# A helical minibinder against a hemerythrin-like protein

The target was a hemerythrin-like domain-containing protein from Pseudomonadota, and the sequence used may be a single domain of it.

Target sequence: MAMNKSHAPAAQKGVLGMLIDDHREAQRLFKEFKSAKDPARQEEIVRHACTALTAHTKIEEEHFYPFLRDADADAFGSLLDEATVEHASAKDLIAQLEAMKPADDLYEAHFTVLGEYTNHHIKEEEDELFPKVIDKAIDLRGLEKPMEDTRREAMSAKASA

The site was a largely helical surface that mixed acidic side chains with nonpolar and aromatic ones. A 68-residue minibinder lay against it, mainly through its first and third helices.

Starting binder: SLTRVEEKEEERKVIQKMMEFLKKGEAEEMEKVYEEAAKQYGKERLKRVEKIFKELMKILEERRKKAQ

This is the structural model for those sequences.
Amino acid sequence: MAMNKSHAPAAQKGVLGMLIDDHREAQRLFKEFKSAKDPARQEEIVRHACTALTAHTKIEEEHFYPFLRDADADAFGSLLDEATVEHASAKDLIAQLEAMKPADDLYEAHFTVLGEYTNHHIKEEEDELFPKVIDKAIDLRGLEKPMEDTRREAMSAKASA
Amino acid sequence: SLTRVEEKEEERKVIQKMMEFLKKGEAEEMEKVYEEAAKQYGKERLKRVEKIFKELMKILEERRKKAQ
């Protein structure tokens, strides 16, 4: 069941909403790629997705995951370890895609595989991790600004390059 | 858990092998990799791998049509 950010309690709504917005944007980009026929448009979609996913994994690994592990390692540790493995898989594919062009024979295949990894990761977070954060009443409000700042910087750095 | 982490690493290896055969255009070998994993781990556990396998087979068929 997809997480609905509008129903999250106030203490989690800002951070979980930010992460869910990232998830929906990534899902939109994977869907758009399936119908894109123009190579320039395909490359635009892939570059956007790779940049967005890089920023998304950075805010999770630098702020969200360490905060949760520090708050309750017994409750969150195994889920965070699984998520980190998913991130490693995505990072490998992103690096490969950033070195490729739409004309490369395996461009579509790499982005398709990235999409499947990403969708599975999203499902595990929204079905398992985020509900547990809410059930444990973890107050995330202190993370809102650091995560927003890191996300903005990561998105800007890629756009300027 | 550690066991679920190990399962994800094994899935990653299966997918990497399938991608290697896709690069070579070897549909029969890619299918064998998937079938052996499904036999070893069970189809329910490998739903993500199964979905990726089906997508990669579609890509191989499209490449075969373009080569004609």
């Amino acid at each position: 069941m997809a997480m609905n950010k509008s129903h999250a309690p106030a203490a989690q709504k800002g951070v979980l909403g930010m992460l869910i917005d990232d998830h929906r944007e990534a899902q939109r980009l994977f869907k758009e790629f399936k119908s894109a026929k123009d190579p320039a448009r395909q490359e635009e979609i892939v570059r956007h997705a790779c940049t967005a996913l890089t920023a998304h994994t950075k805010i999770e690994e630098e702020h969200f995951y360490p905060f949760l592990r520090d708050a309750d390692a017994d409750a969150f540790g195994s889920l965070l370890d699984e998520a980190t493995v998913e991130h490693a898989s995505a990072k490998d594919l992103i690096a490969q895609l950033e070195a490729m062009k739409p004309a490369d024979d395996l461009y579509e295949a790499h982005f398709t595989v990235l999409g499947e990894y990403t969708n599975h990761h999203i499902k595990e977070e929204e079905d398992e991790l985020f509900p547990k954060v809410i059930d444990k009443a973890i107050d995330l409000r202190g993370l809102e600004k650091p995560m927003e700042d890191t996300r903005r910087e990561a998105m800007s750095a890629k756009a300027s390059a | 858990s550690l066991t679920r982490v190990e399962e994800k690493e094994e899935e990653r290896k299966v997918i990497q092998k399938m991608m290697e055969f896709l690069k070579k255009g070897e549909a029969e070998e890619m299918e064998k990799v998937y079938e052996e994993a499904a036999k070893q781990y069970g189809k329910e556990r490998l739903k993500r791998v199964e979905k990726i396998f089906k997508e990669l087979m579609k890509i191989l068929e499209e490449r075969r049509k373009k080569a004609q």

Binding effects were inferred from computed models of the complex and an assessment of their interfaces, so neither structures nor outcomes were measured. Each mutant was compared with its parent, the best design up to that point. All mutations were in the binder; residues numbered above 68 belong to the target, as does K34.

## The L106 edge and the central surface

The first mutant carried K23E, at a helix 1 lysine that rested against target L106. Predicted binding was essentially unchanged, and the starting design remained the parent. Glutamate touched L106 too, suggesting that either long side chain could supply the contact in this background.

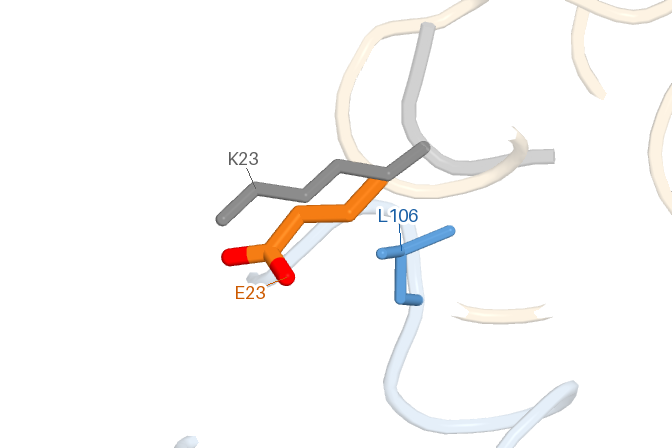
K23E beside target L106, with the old side chain in gray, the new one in orange and the target residue in blue. The close-ups each come from a single predicted structure, whose polar contacts are dashed; only those that persist from model to model count as bonds in the text.

R12P+K23L replaced the same lysine along with an arginine that lay against S89. Computed binding went down sharply, and the binder could not be placed reliably. Proline probably disrupted helix 1, since it lacks the backbone NH needed for helical hydrogen bonding, but its effect was not separated from the leucine's.

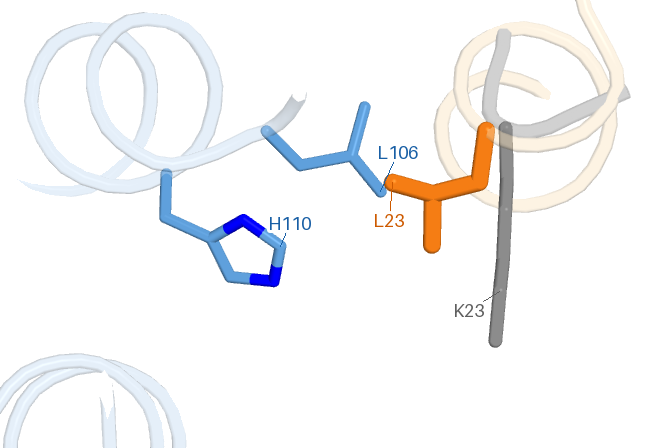
K23L near target L106 and H110, with the mutant overlaid on the earlier design's pose.

I15K put a charge in place of an isoleucine that met the ring of Y117. The mutant was predicted to bind far worse, and no dependable arrangement of the complex emerged. A likely cause was the cost of stripping water from lysine in the largely nonpolar surroundings of V113 and Y117.

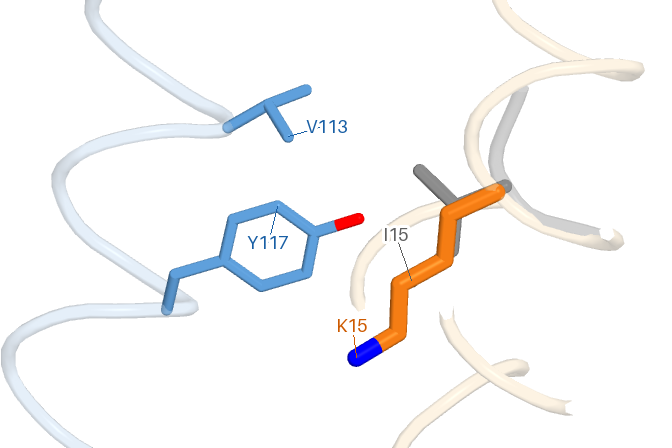
I15K with target V113 and Y117.

R48N+K51E altered helix 3. Binder R48 had formed a salt bridge with E86, touched Y117 and hydrogen-bonded to H120, while K51 had paired with E116. The predicted effect was about neutral, and neither mutation was kept. Asparagine retained contact with H120, and glutamate only grazed E116. The lost salt bridges may have been worth little, as is common for ion pairs exposed to water.

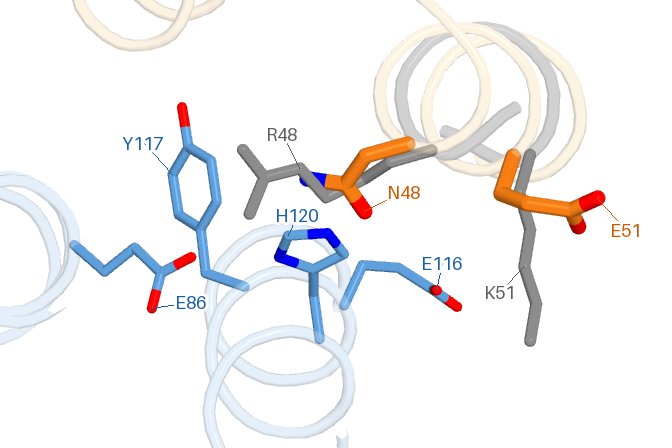
R48N+K51E among target E86, E116, Y117 and H120.

## The V85 and E108 flanks and the surface between

E9L+E62K exchanged a glutamate lying on V85 and another that sat close to the like-charged E108. Predicted binding was improved, and this mutant became the parent. Leucine gave V85 a nonpolar partner, K62 formed a salt bridge with E108, and binder E55 no longer sat close to E116. Better hydrophobic matching and relief of repulsion were both plausible, though their shares could not be separated.

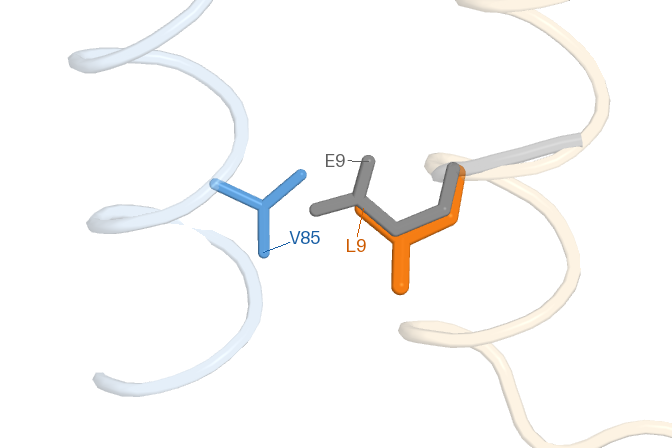
E9L against target V85.

V5I+I15V enlarged a valine that touched D81 and E82 in this parent and shortened the isoleucine on Y117. Computed binding went up, and both mutations were carried forward. I5 additionally reached V85, V15 settled against V113, and the backbone of binder S1 hydrogen-bonded to E82. Meanwhile, L9 eased away from V85, M19 left V113, and R48 lost its bridge to E86. Helix 1 may have found a better overall seat, although neither mutation was tested alone.

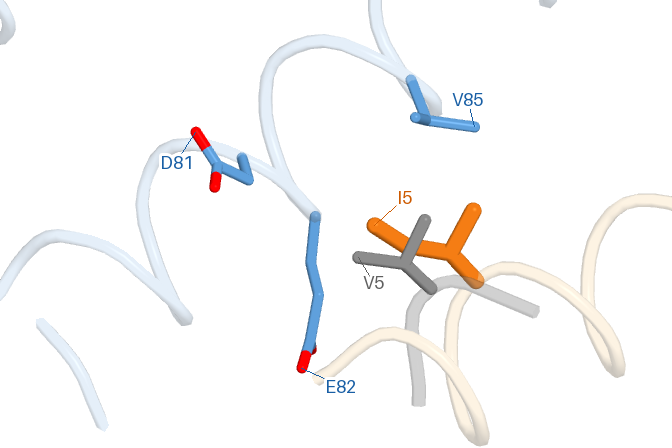
V5I with target D81, E82 and V85.

M19F+K23E changed the methionine lying across A109 and H110 and the lysine on L106. The pair was disfavored by the calculation. Phenylalanine kept the methionine's partners and added V113, binder I52 also reached V113, and E23 stayed on L106. These added contacts did not account for the decline.

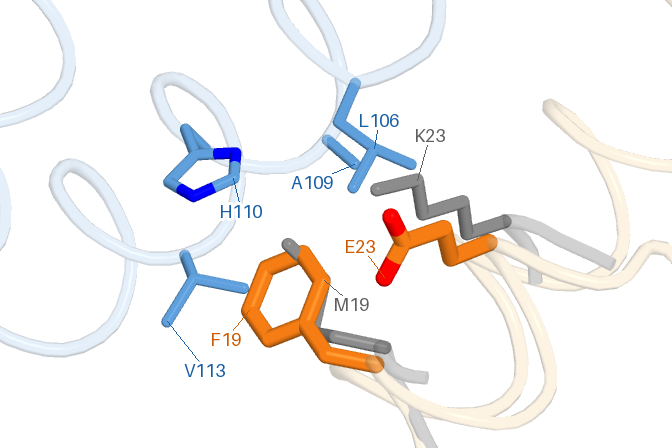
M19F+K23E alongside target L106, A109, H110 and V113.

E55V replaced a helix 3 glutamate that touched T112 and, in this parent, formed a salt bridge with target K34. Predicted binding was reduced. Valine preserved only the T112 contact. A short, beta-branched residue may have suited this position poorly, being a weaker helix former with no way to engage the charges nearby.

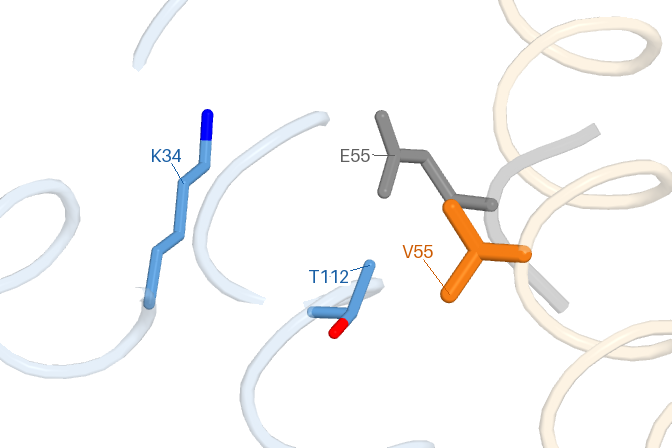
E55V near target K34 and T112.

## The acidic patch and the stretch from A109 to H120

R4Y+V15L changed the valine on V113 and an arginine that formed salt bridges with E82, E124 and E128. The predicted effect was strongly negative. Tyrosine lay against E82 without replacing those bridges, leucine moved onto Y117, and I5 lost E82. Removing a positive charge from so acidic a patch was plausibly costly, but this pair could not establish that.

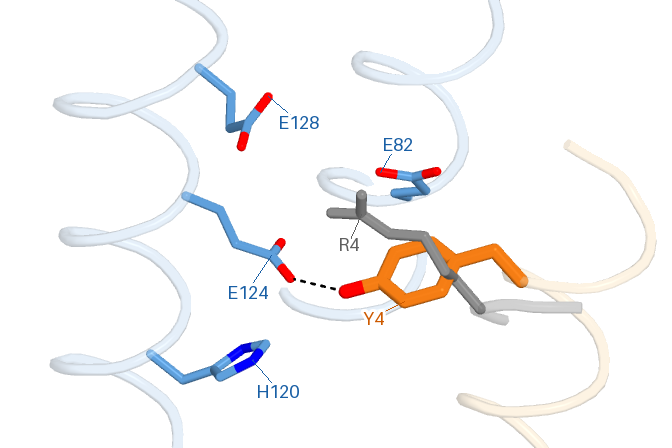
R4Y among target E82, H120, E124 and E128.

In R48H+L56I, the outgoing arginine had hydrogen-bonded to H120 and the leucine had covered A109. Computed binding went down steeply. Histidine touched Y117 and H120 and hydrogen-bonded to the backbone of E116, while isoleucine met V113 instead of A109. On helix 1, I5 lost V85 and V15 traded V113 for Y117. Either mutation could have disturbed how the two helices sat on the target.

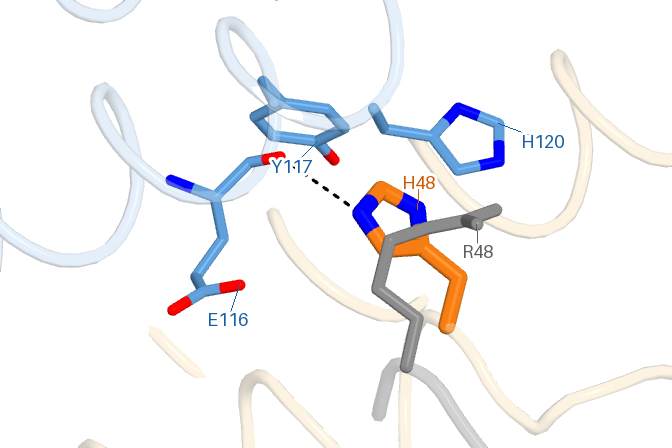
R48H with target E116, Y117 and H120.

V15L was then made alone, again replacing the valine on V113. It too was predicted to bind far worse, so this mutation was enough for a large loss even with R4 intact. Leucine shifted to Y117, I5 lost V85 and M19 lost A109, although R48 regained E86 and Y117. Because the original isoleucine had also touched Y117, the difficulty probably lay in leucine's different branching and its effect on neighboring contacts.

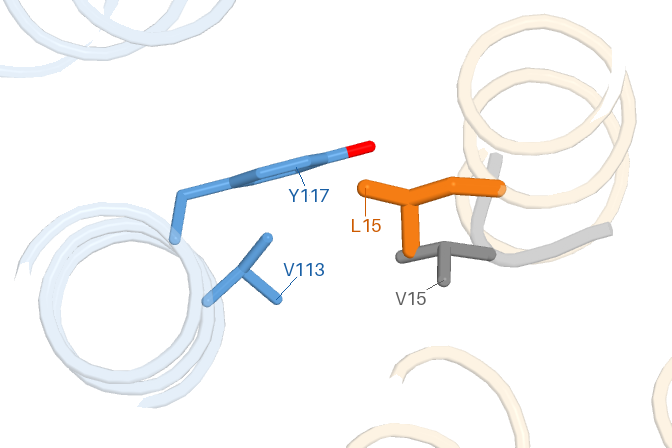
V15L beside target V113 and Y117.

K8V+I59L altered a lysine that lay along E82 and bridged to E86 and E124, together with an isoleucine on E108 and A109. The mutant was predicted to bind worse. L59 kept the same partners, whereas V8 merely brushed V85. The shorter reach at position 8 was the likelier cause, though it was not isolated.

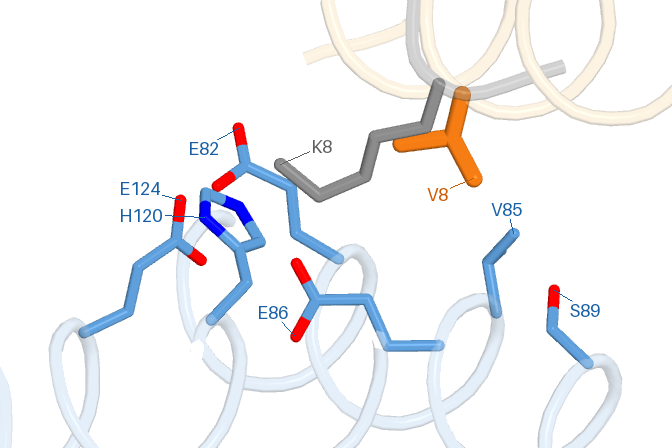
K8V with target E82, V85, E86, S89, H120 and E124.

L9R+L56V replaced one leucine that skimmed V85 and another that sat on A109. Predicted binding was greatly reduced. Arginine made fuller contact with V85, but V56 left A109 and scarcely reached V113. In addition, I5 lost V85, V15 lost V113 and M19 lost A109. Both mutants with a beta-branched residue at 56 had now given up that position's A109 contact, hinting at a preference for leucine, though each carried a second mutation.

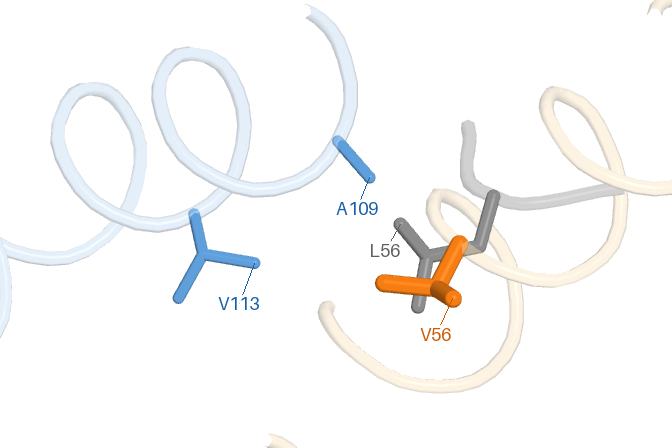
L56V near target A109 and V113.

## The D105 rim and the surface around S89

I59M+R63Q changed the isoleucine on E108 and A109 and an arginine that formed a salt bridge with D105 in a target loop. Computed binding stayed about level, and the parent was retained. Methionine extended to T112, glutamine hardly met D105, and binder K8 gained a bridge to E82. Gains and losses may have cancelled, or each may have mattered little.

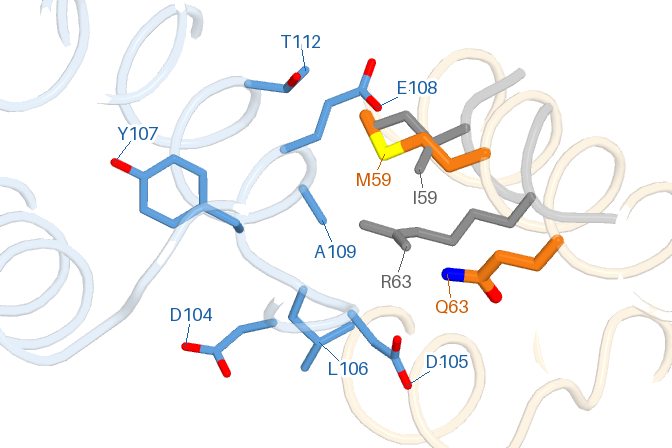
I59M+R63Q with target D104, D105, L106, Y107, E108, A109 and T112.

K8Y placed an aromatic ring where lysine had touched E82 and paired with E86 and E124. It was favored by the calculation and became the parent. Tyrosine spread across V85, E86, S89, Y117 and H120 and hydrogen-bonded to S89. Binder E11 gained a hydrogen bond to Y117, and L9 closed onto V85. Broad ring packing, with a partner for the hydroxyl, apparently outweighed the lost salt bridges.

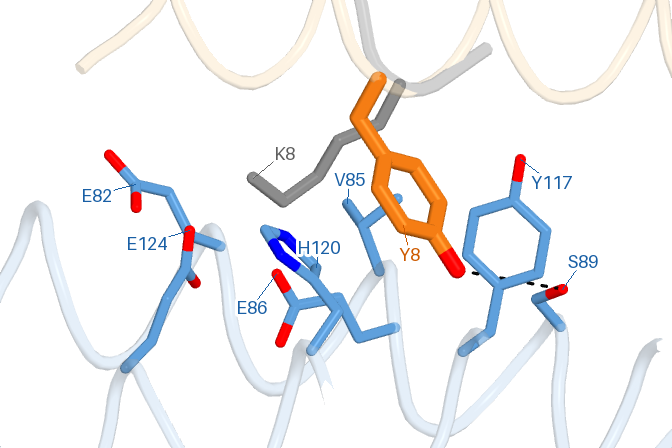
K8Y among target E82, V85, E86, S89, Y117, H120 and E124.

## The perimeter of the site

I5H+K62H introduced histidines at opposite ends of the interface, where I5 had contacted D81, E82 and V85 and K62 had paired with E108. The mutant was strongly disfavored by the calculation. Neither histidine held a consistent contact, R4 lost E128, and the hydrogen bond from Y8 to S89 disappeared. Being polar yet mostly uncharged at neutral pH, histidine was probably a poor substitute for either residue, though the effects were not separated.

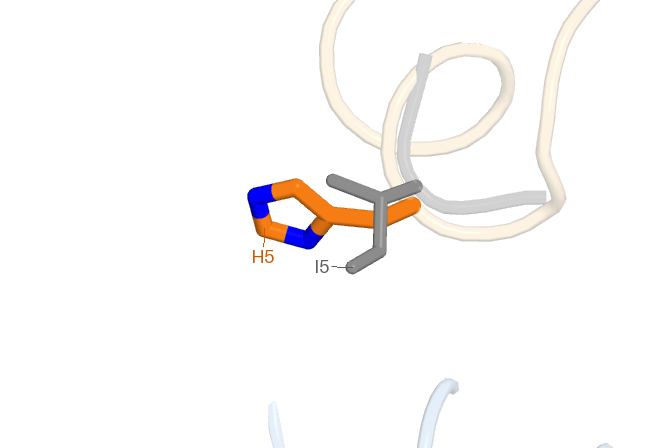
I5H with the old binder overlaid on the new pose and no target residue near enough to draw.

E55K reversed the charge of a glutamate whose only partner in this parent was T112. Predicted binding was about the same, so the mutation was not kept. Lysine still touched T112 and formed a bridge with E116, but it also approached target K34. Attraction and repulsion may have offset each other.

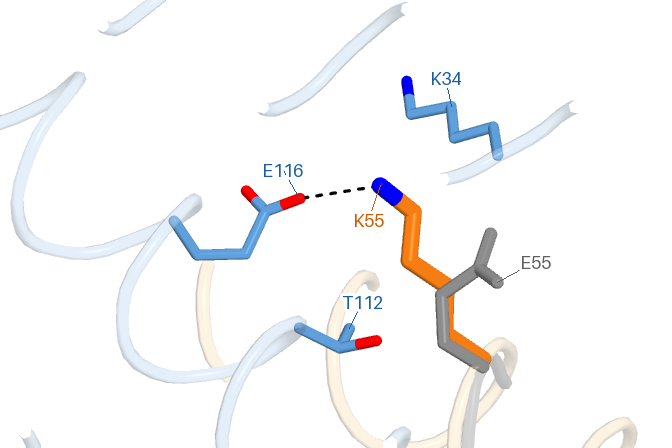
E55K with target K34, T112 and E116.

K23E was made again in the current parent, where the lysine still rested on L106. This time computed binding went down sharply. Glutamate found no stable contact, and the binder shifted on the target. Added negative charge may have been unwelcome near an acidic surface, but the contacts did not explain why the starting design had tolerated the same mutation.

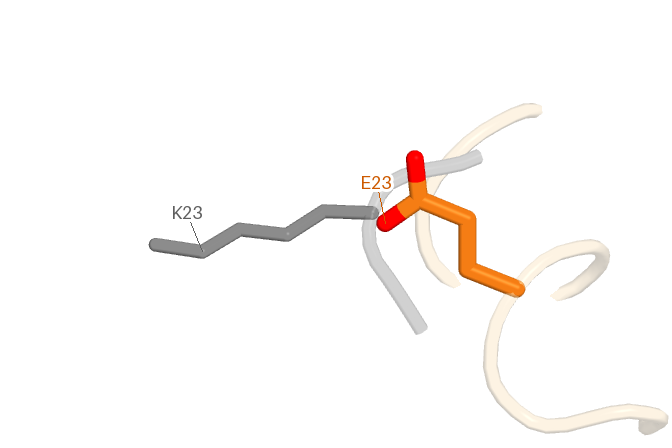
K23E with the old binder superimposed on the new pose and no target residue within drawing range.

## The interface as a whole

The best design was the K8Y mutant, which carried V5I+K8Y+E9L+I15V+E62K relative to the start. It was predicted to bind far better than the starting binder, and its interface was modelled with confidence.

Final binder: SLTRIEEYLEERKVVQKMMEFLKKGEAEEMEKVYEEAAKQYGKERLKRVEKIFKELMKILEKRRKKAQ

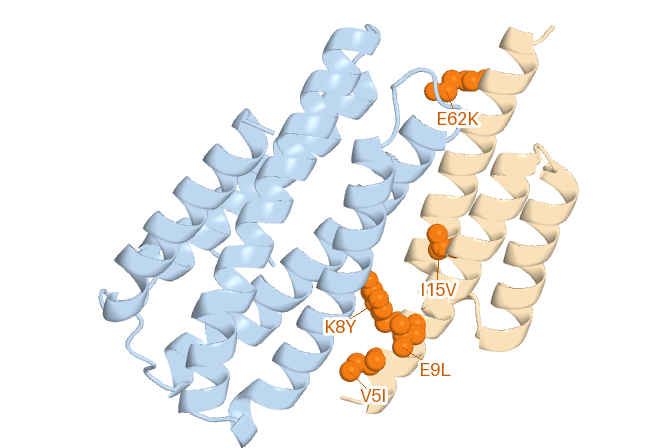
The final complex, with the target in pale blue, the binder in pale orange and side chains that differ from the start as orange spheres.

On helix 1, the predictions favored a largely nonpolar face with tyrosine at position 8, the only gain traced to a single mutation, spanning V85, S89, Y117 and H120. Around it they favored aliphatic residues at 5 and 9 against V85 and a beta-branched hydrophobic residue at 15 over V113 and Y117. Binder M19 and L56 covered A109. Positive charge suited the acidic ends of the site, with R4 facing E82, E124 and E128 and K62 facing E108, although that evidence came from paired mutations. The salt bridges from positions 48, 51 and 63 appeared more dispensable, and position 55 accepted a long side chain of either charge.

The predictions argued directly against lysine or leucine at 15, valine at 55 and, in the final background, glutamate at 23. Paired mutations also cast doubt on proline within helix 1, a short side chain at 8, beta-branching at 56 and histidine at 5 or 62. Overall, they favored side chains whose shapes kept both helices seated, and a mutation that was neutral in one parent needed checking again in the next.